# Mutating a nanobody against a bacterial DUF1491 family protein

The target was a bacterial protein of the DUF1491 family, possibly represented here by a single domain. The site lay across several strands, the adjoining loops and a helical stretch, offering a mixture of nonpolar side chains, charged groups and backbone atoms.

Target sequence: MSDRLPVHIQIDAVLKKCTESGVFFYVPQRGDPHTGTILLKVSDTKGQCKLLSQMRDMDDNLTWFNVLGADIVADADADSYITQSKNIDPDQWIIEIEDASLQNPFDLG

The binder was a 114-residue nanobody (VHH), numbered sequentially along its chain rather than by an antibody convention.

Starting sequence: QVQLVESGGGLVQAEGSLRLSCLVSGDIPGVYILGWYRQAPGKQREFVARIFFNGNAEYADSVRGRFTISKDNSKKTLYLQMGSLQPEDTAVYYCRLISLSSYWGQGTQVTVSS

All structures and changes in binding described here were computed, and none was measured. Each candidate was made by mutating the current lead and was then compared with it. The first lead was the starting design, for which no reliable binding pose was predicted.

## F53L

With F53L, in binder CDR2, predicted binding was essentially unchanged. Leucine kept the position hydrophobic while removing the aromatic ring. Neither design could be placed reliably on the target, so the comparison revealed little about this position, and the starting design remained the lead.

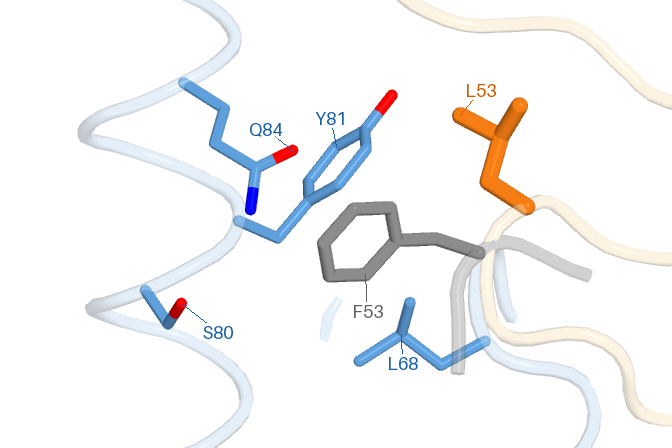
F53L near target L68, Y81 and Q84, with the old side chain in gray, the new one in orange and target residues in blue. Throughout, dashed lines are the polar contacts of just the one model drawn; the text counts only contacts that most of the models share.

## L100Y

The CDR3 mutation L100Y gave a predicted gain in affinity. A defined complex now emerged, in which binder Y100 lay against target T37 and L62, hydrogen-bonded to target R4 and made a backbone hydrogen bond to target R56. Tyrosine combines a broad ring with a polar hydroxyl, which probably suited this mixed surface better than leucine did. This candidate became the current lead.

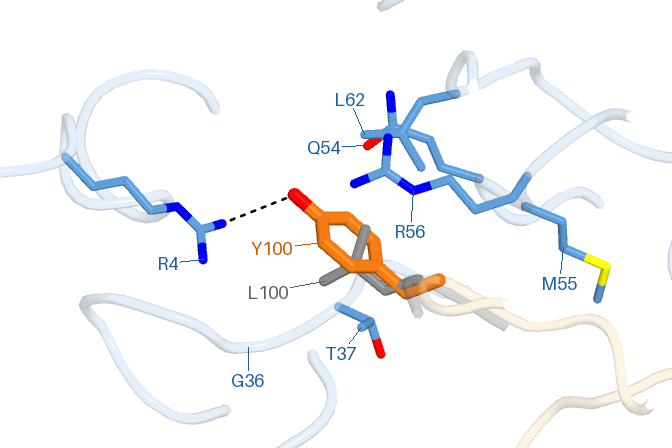
L100Y with target R4, T37, R56 and L62.

## F52N and I98E

The candidate carrying F52N in CDR2 and I98E in CDR3 was predicted to bind far worse. In the lead, binder F52 rested on target L68 and G69, and binder I98 on target M55. Both hydrophobic side chains became polar, one of them charged, and no reliable pose remained. Either mutation could have been responsible.

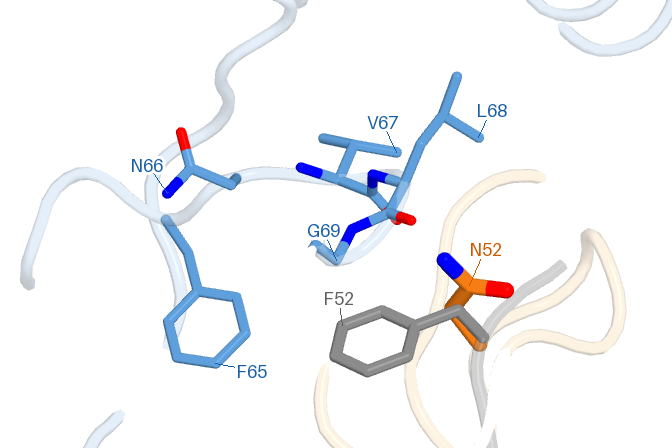
F52N beside target F65 to G69, with the variant laid onto the earlier design's pose.

## F52N and F53V

Pairing F52N with F53V greatly weakened predicted binding relative to the current lead. Binder F52 had covered target L68 and G69, while F53 had met target Y81 and Q84 on the helix. Removing both CDR2 rings plausibly cost too much contact surface to hold a pose, although their separate contributions were not resolved.

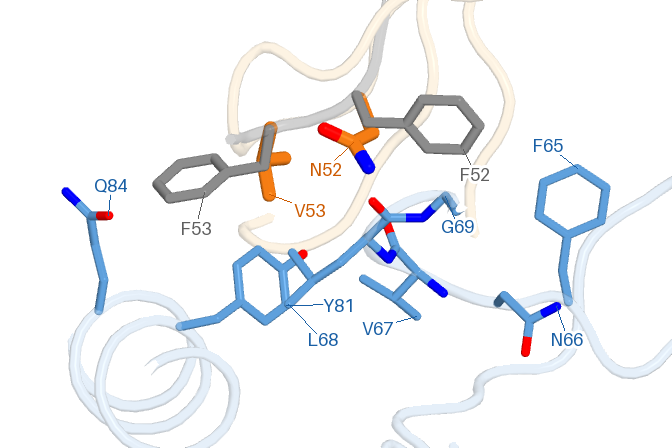
F52N and F53V near target L68, G69, Y81 and Q84, with the variant laid onto the earlier design's pose.

## G30S

For G30S, in CDR1, the prediction was no appreciable change in affinity. The backbone of binder G30 had hydrogen-bonded to target Y81, S85 and D89. Serine kept the bond to Y81, reached D89 with its hydroxyl and touched target I88, but the backbone bonds to S85 and D89 disappeared, as did the contact between binder V31 and target L39. Gains and losses apparently balanced, and the lead was retained.

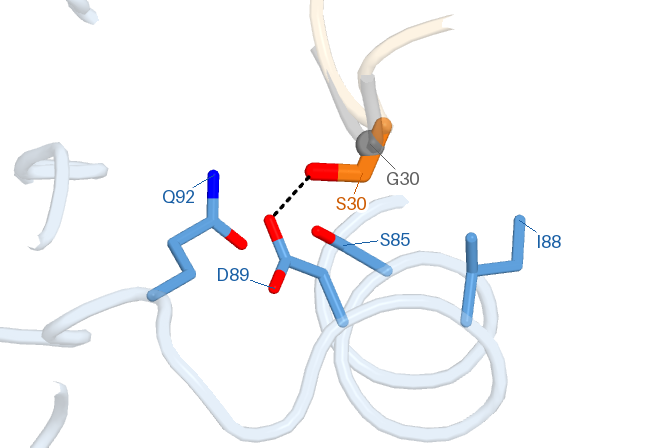
G30S with target S85, I88, D89 and Q92.

## G30R

The G30R candidate was expected to bind the target far worse. The close backbone approach of glycine to target Y81, S85 and D89 gave way to an uncertain pose. Although arginine could in principle pair with D89, its length was probably hard to accommodate so near the helix.

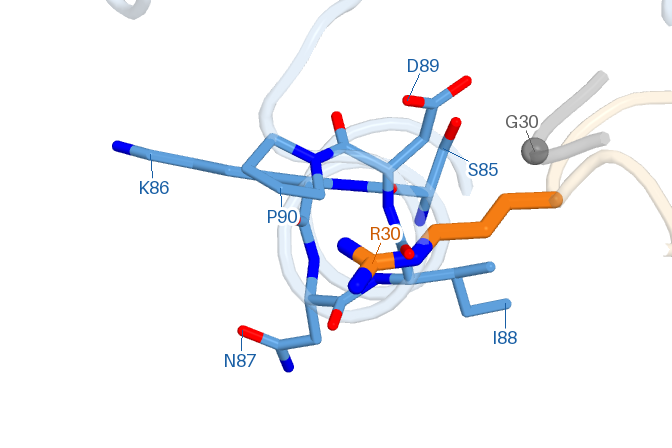
G30R beside target S85 to P90, with the variant laid onto the earlier design's pose.

## G30I and N54V

With G30I in CDR1 and N54V in CDR2, modelled binding weakened sharply. Binder N54 had touched target L68 and hydrogen-bonded to its backbone, which a valine side chain cannot do. Isoleucine, meanwhile, added branched bulk where glycine had approached the helix. The complex became ill-defined, and the effect could not be assigned to one mutation.

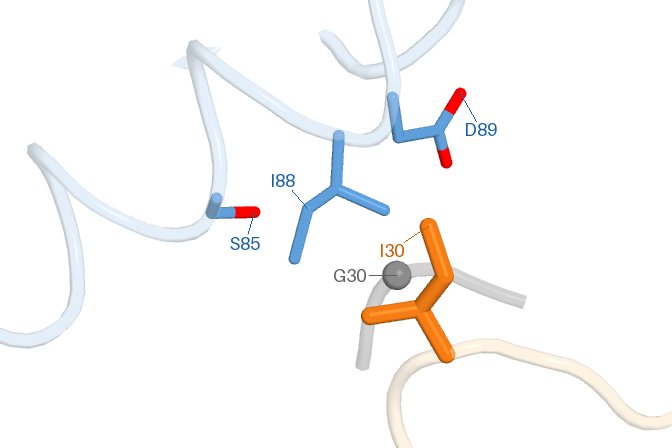
G30I with target S85, I88 and D89.

## F52M

F52M alone produced a large predicted loss in affinity. Methionine is also hydrophobic, yet the pose in which binder F52 covered target L68 and G69 was not reliably recovered. Because glycine leaves its backbone exposed, this patch may suit a flat, rigid ring better than a flexible chain.

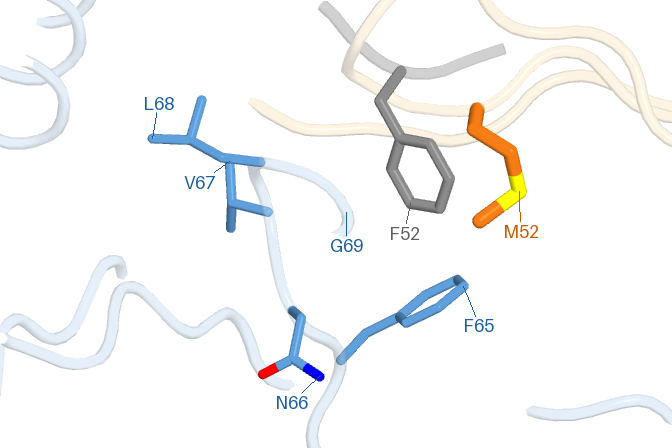
F52M alongside target F65 to G69.

## I33F

The candidate with I33F, in CDR1, was predicted to bind much more poorly. Binder I33 had sat against target M55 and F65, whereas the phenylalanine variant could not be placed with confidence. The larger ring probably did not fit a hydrophobic space already served by isoleucine.

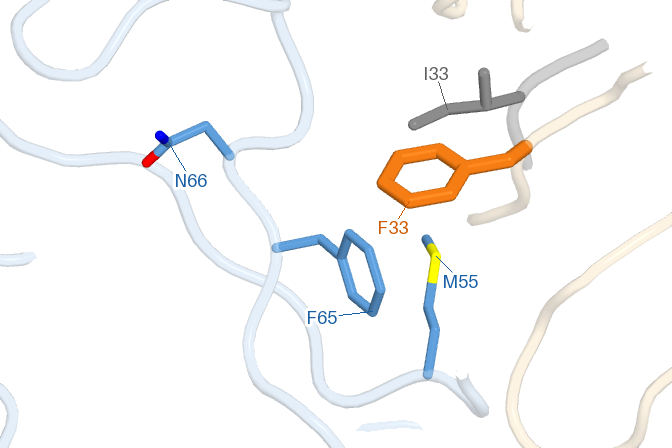
I33F with target M55, F65 and N66.

## Y100I

Under Y100I, predicted binding fell far below that of the current lead. Isoleucine had neither the ring that met target T37 and L62 nor the hydroxyl to reach target R4. As with the original leucine, no reliable pose was found, suggesting that an aliphatic side chain was insufficient here.

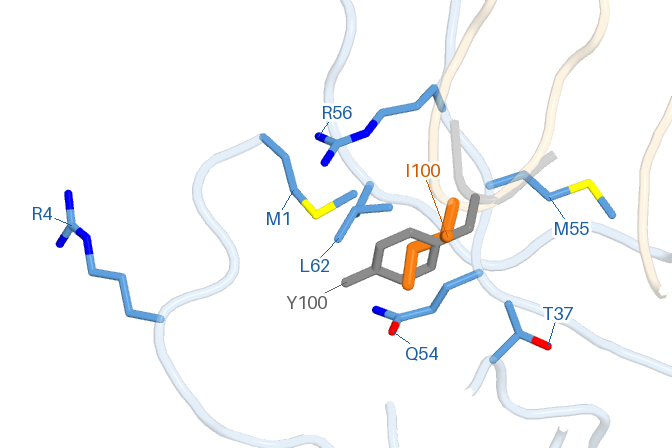
Y100I among target R4, T37, R56 and L62.

## G30S and V31P

Combining G30S with V31P gave a predicted loss in affinity. Binder P31 retained the contacts of valine with target V67 and Y81 but exchanged target L39 for S53 and M55. The backbone of binder S30 now bonded to target T37 and Q92 instead of the partners of glycine. Since G30S alone had been neutral, the constrained proline backbone probably shifted CDR1 unfavorably.

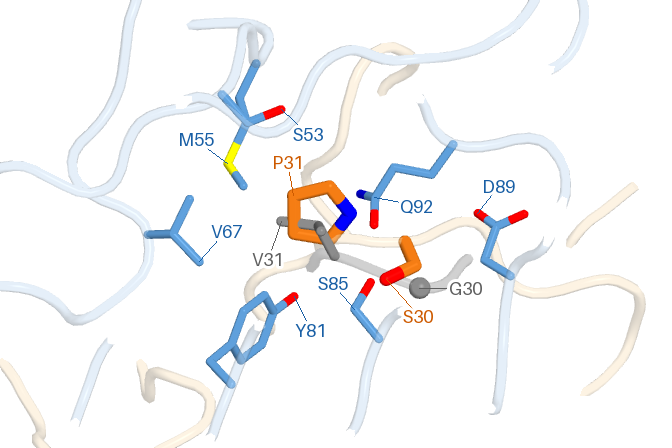
G30S and V31P with target S53, M55, V67, Y81, D89 and Q92.

## G30M and I98Y

The candidate bearing G30M and I98Y was expected to bind worse. Both mutations added bulk, one where binder G30 bonded to target Y81, S85 and D89, the other where binder I98 touched target M55. Crowding at either place was plausible, but without a dependable pose the contacts offered no explanation.

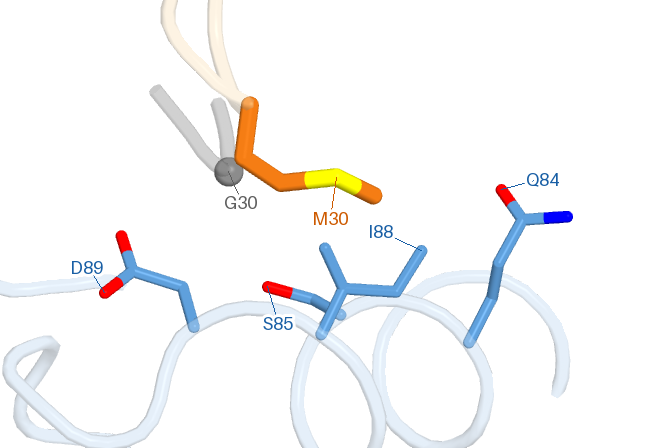
G30M with target Q84, S85, I88 and D89.

## F52I and Y100D

Together, F52I and Y100D severely weakened computed binding. They removed the ring over target L68 and G69 and the ring against target T37 and L62, leaving no reliable pose. Any attraction between aspartate and target R4 or R56 evidently did not compensate, although neither mutation was examined alone.

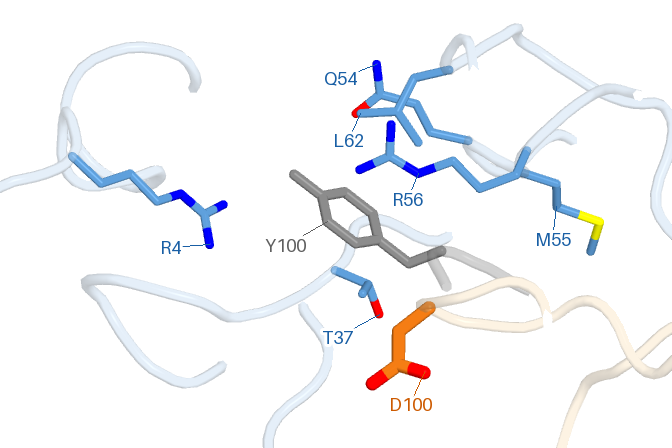
Y100D near target R4, T37, R56 and L62, with the variant laid onto the earlier design's pose.

## G30W

G30W brought a predicted decrease in affinity. Tryptophan spread along the helix over target Y81, Q84, S85 and I88, but the backbone hydrogen bonds of glycine were lost, and binder V31 no longer reached target L39. The added surface seemed a poor exchange for close polar contact.

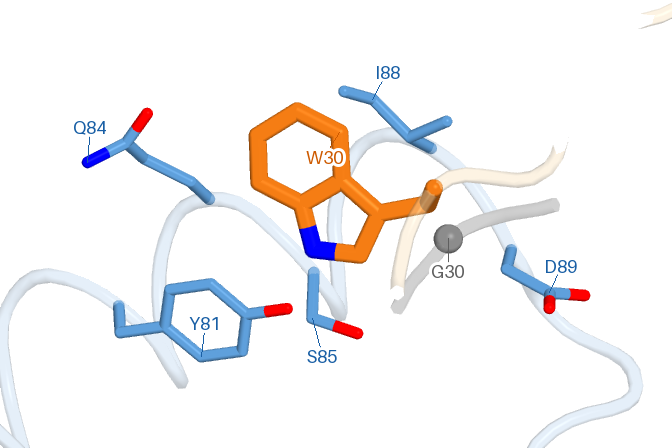
G30W with target Y81, Q84, S85, I88 and D89.

## G30S and I98Q

The candidate with G30S and I98Q was predicted to bind far better. Binder Q98 preserved the contact of isoleucine with target M55, extended to target F65 and hydrogen-bonded to the backbone of target R56. Binder R96 also gained a bond to that backbone. Binder S30 behaved as it had alone, again with loss of the contact between binder V31 and target L39.

Since G30S by itself had been neutral, the gain most likely came from I98Q, at least in this background. The glutamine stem could cover nonpolar neighbors while its amide satisfied an exposed strand edge. Both mutations were carried into the new lead.

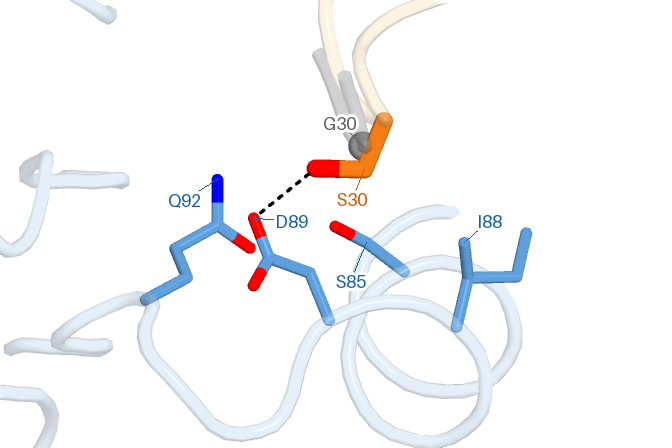
G30S, from the candidate also carrying I98Q, with target S85, I88, D89 and Q92.

## N54K

Adding N54K improved predicted binding relative to the current lead. Binder position 54 gave up its contact and hydrogen bond with target L68 and formed a salt bridge with target D77, a carboxylate suited to the reach and positive charge of lysine. In CDR1, binder S30 traded its backbone bond to target Y81 for a hydrogen bond to target S85, and binder V31 regained target L39. The salt bridge and this resettling may both have contributed, and the candidate became the lead.

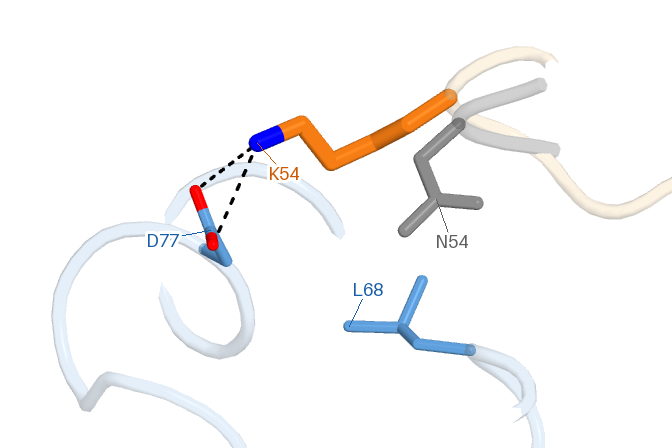
N54K with target L68 and D77.

## F53V

On its own, F53V caused a large predicted loss in affinity. Binder F53 had spanned target L68, Y81 and Q84; valine was probably too short to do so, and the pose became uncertain. The earlier tolerance of F53L did not conflict with this, since it had involved a design with no defined interface.

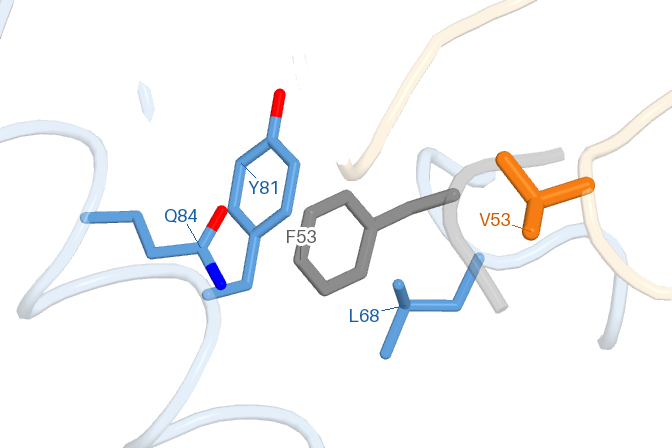
F53V with target L68, Y81 and Q84.

## The final design and the target's preferences

The best design carried G30S, N54K, I98Q and L100Y. It had a confidently modelled interface and was predicted to bind far better than the starting nanobody.

Final sequence: QVQLVESGGGLVQAEGSLRLSCLVSGDIPSVYILGWYRQAPGKQREFVARIFFKGNAEYADSVRGRFTISKDNSKKTLYLQMGSLQPEDTAVYYCRLQSYSSYWGQGTQVTVSS

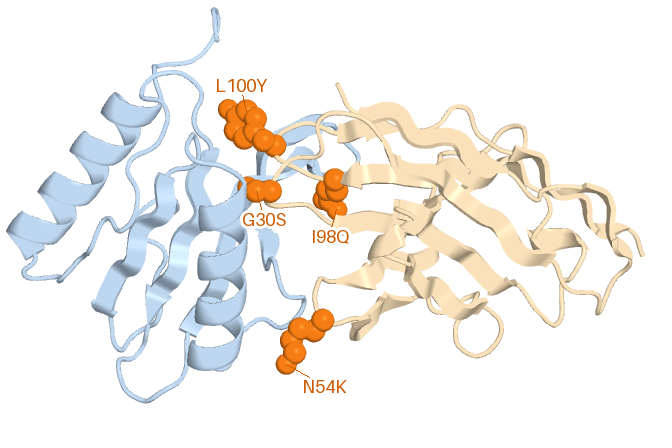
The whole final complex, with the target in pale blue, the binder in pale orange and side chains that differ from the start as orange spheres.

The predictions favored a CDR3 that combined nonpolar contact with hydrogen bonds to the target's backbone. Binder R96, Q98, S99 and Y100 all bonded to target R56, with glutamine also covering target M55 and tyrosine covering target T37 and L62. The bond from Y100 to target R4 was absent from the final model, so the ring may have mattered more than the hydroxyl. Binder framework residues Y37, R45 and W104 surrounded target M58, although they were never varied.

In CDR2, the predictions favored phenylalanine at binder positions 52 and 53, against target L68, G69, Y81 and Q84, and lysine at position 54, opposite target D77. In CDR1, they favored glycine or serine at binder position 30, beside target S85 and D89, with compact hydrophobic side chains at 31 and 33. They argued against bulk at binder positions 30 and 33, probably against proline at 31, and against replacing the rings at 52, 53 and 100 with non-aromatic side chains, even hydrophobic ones.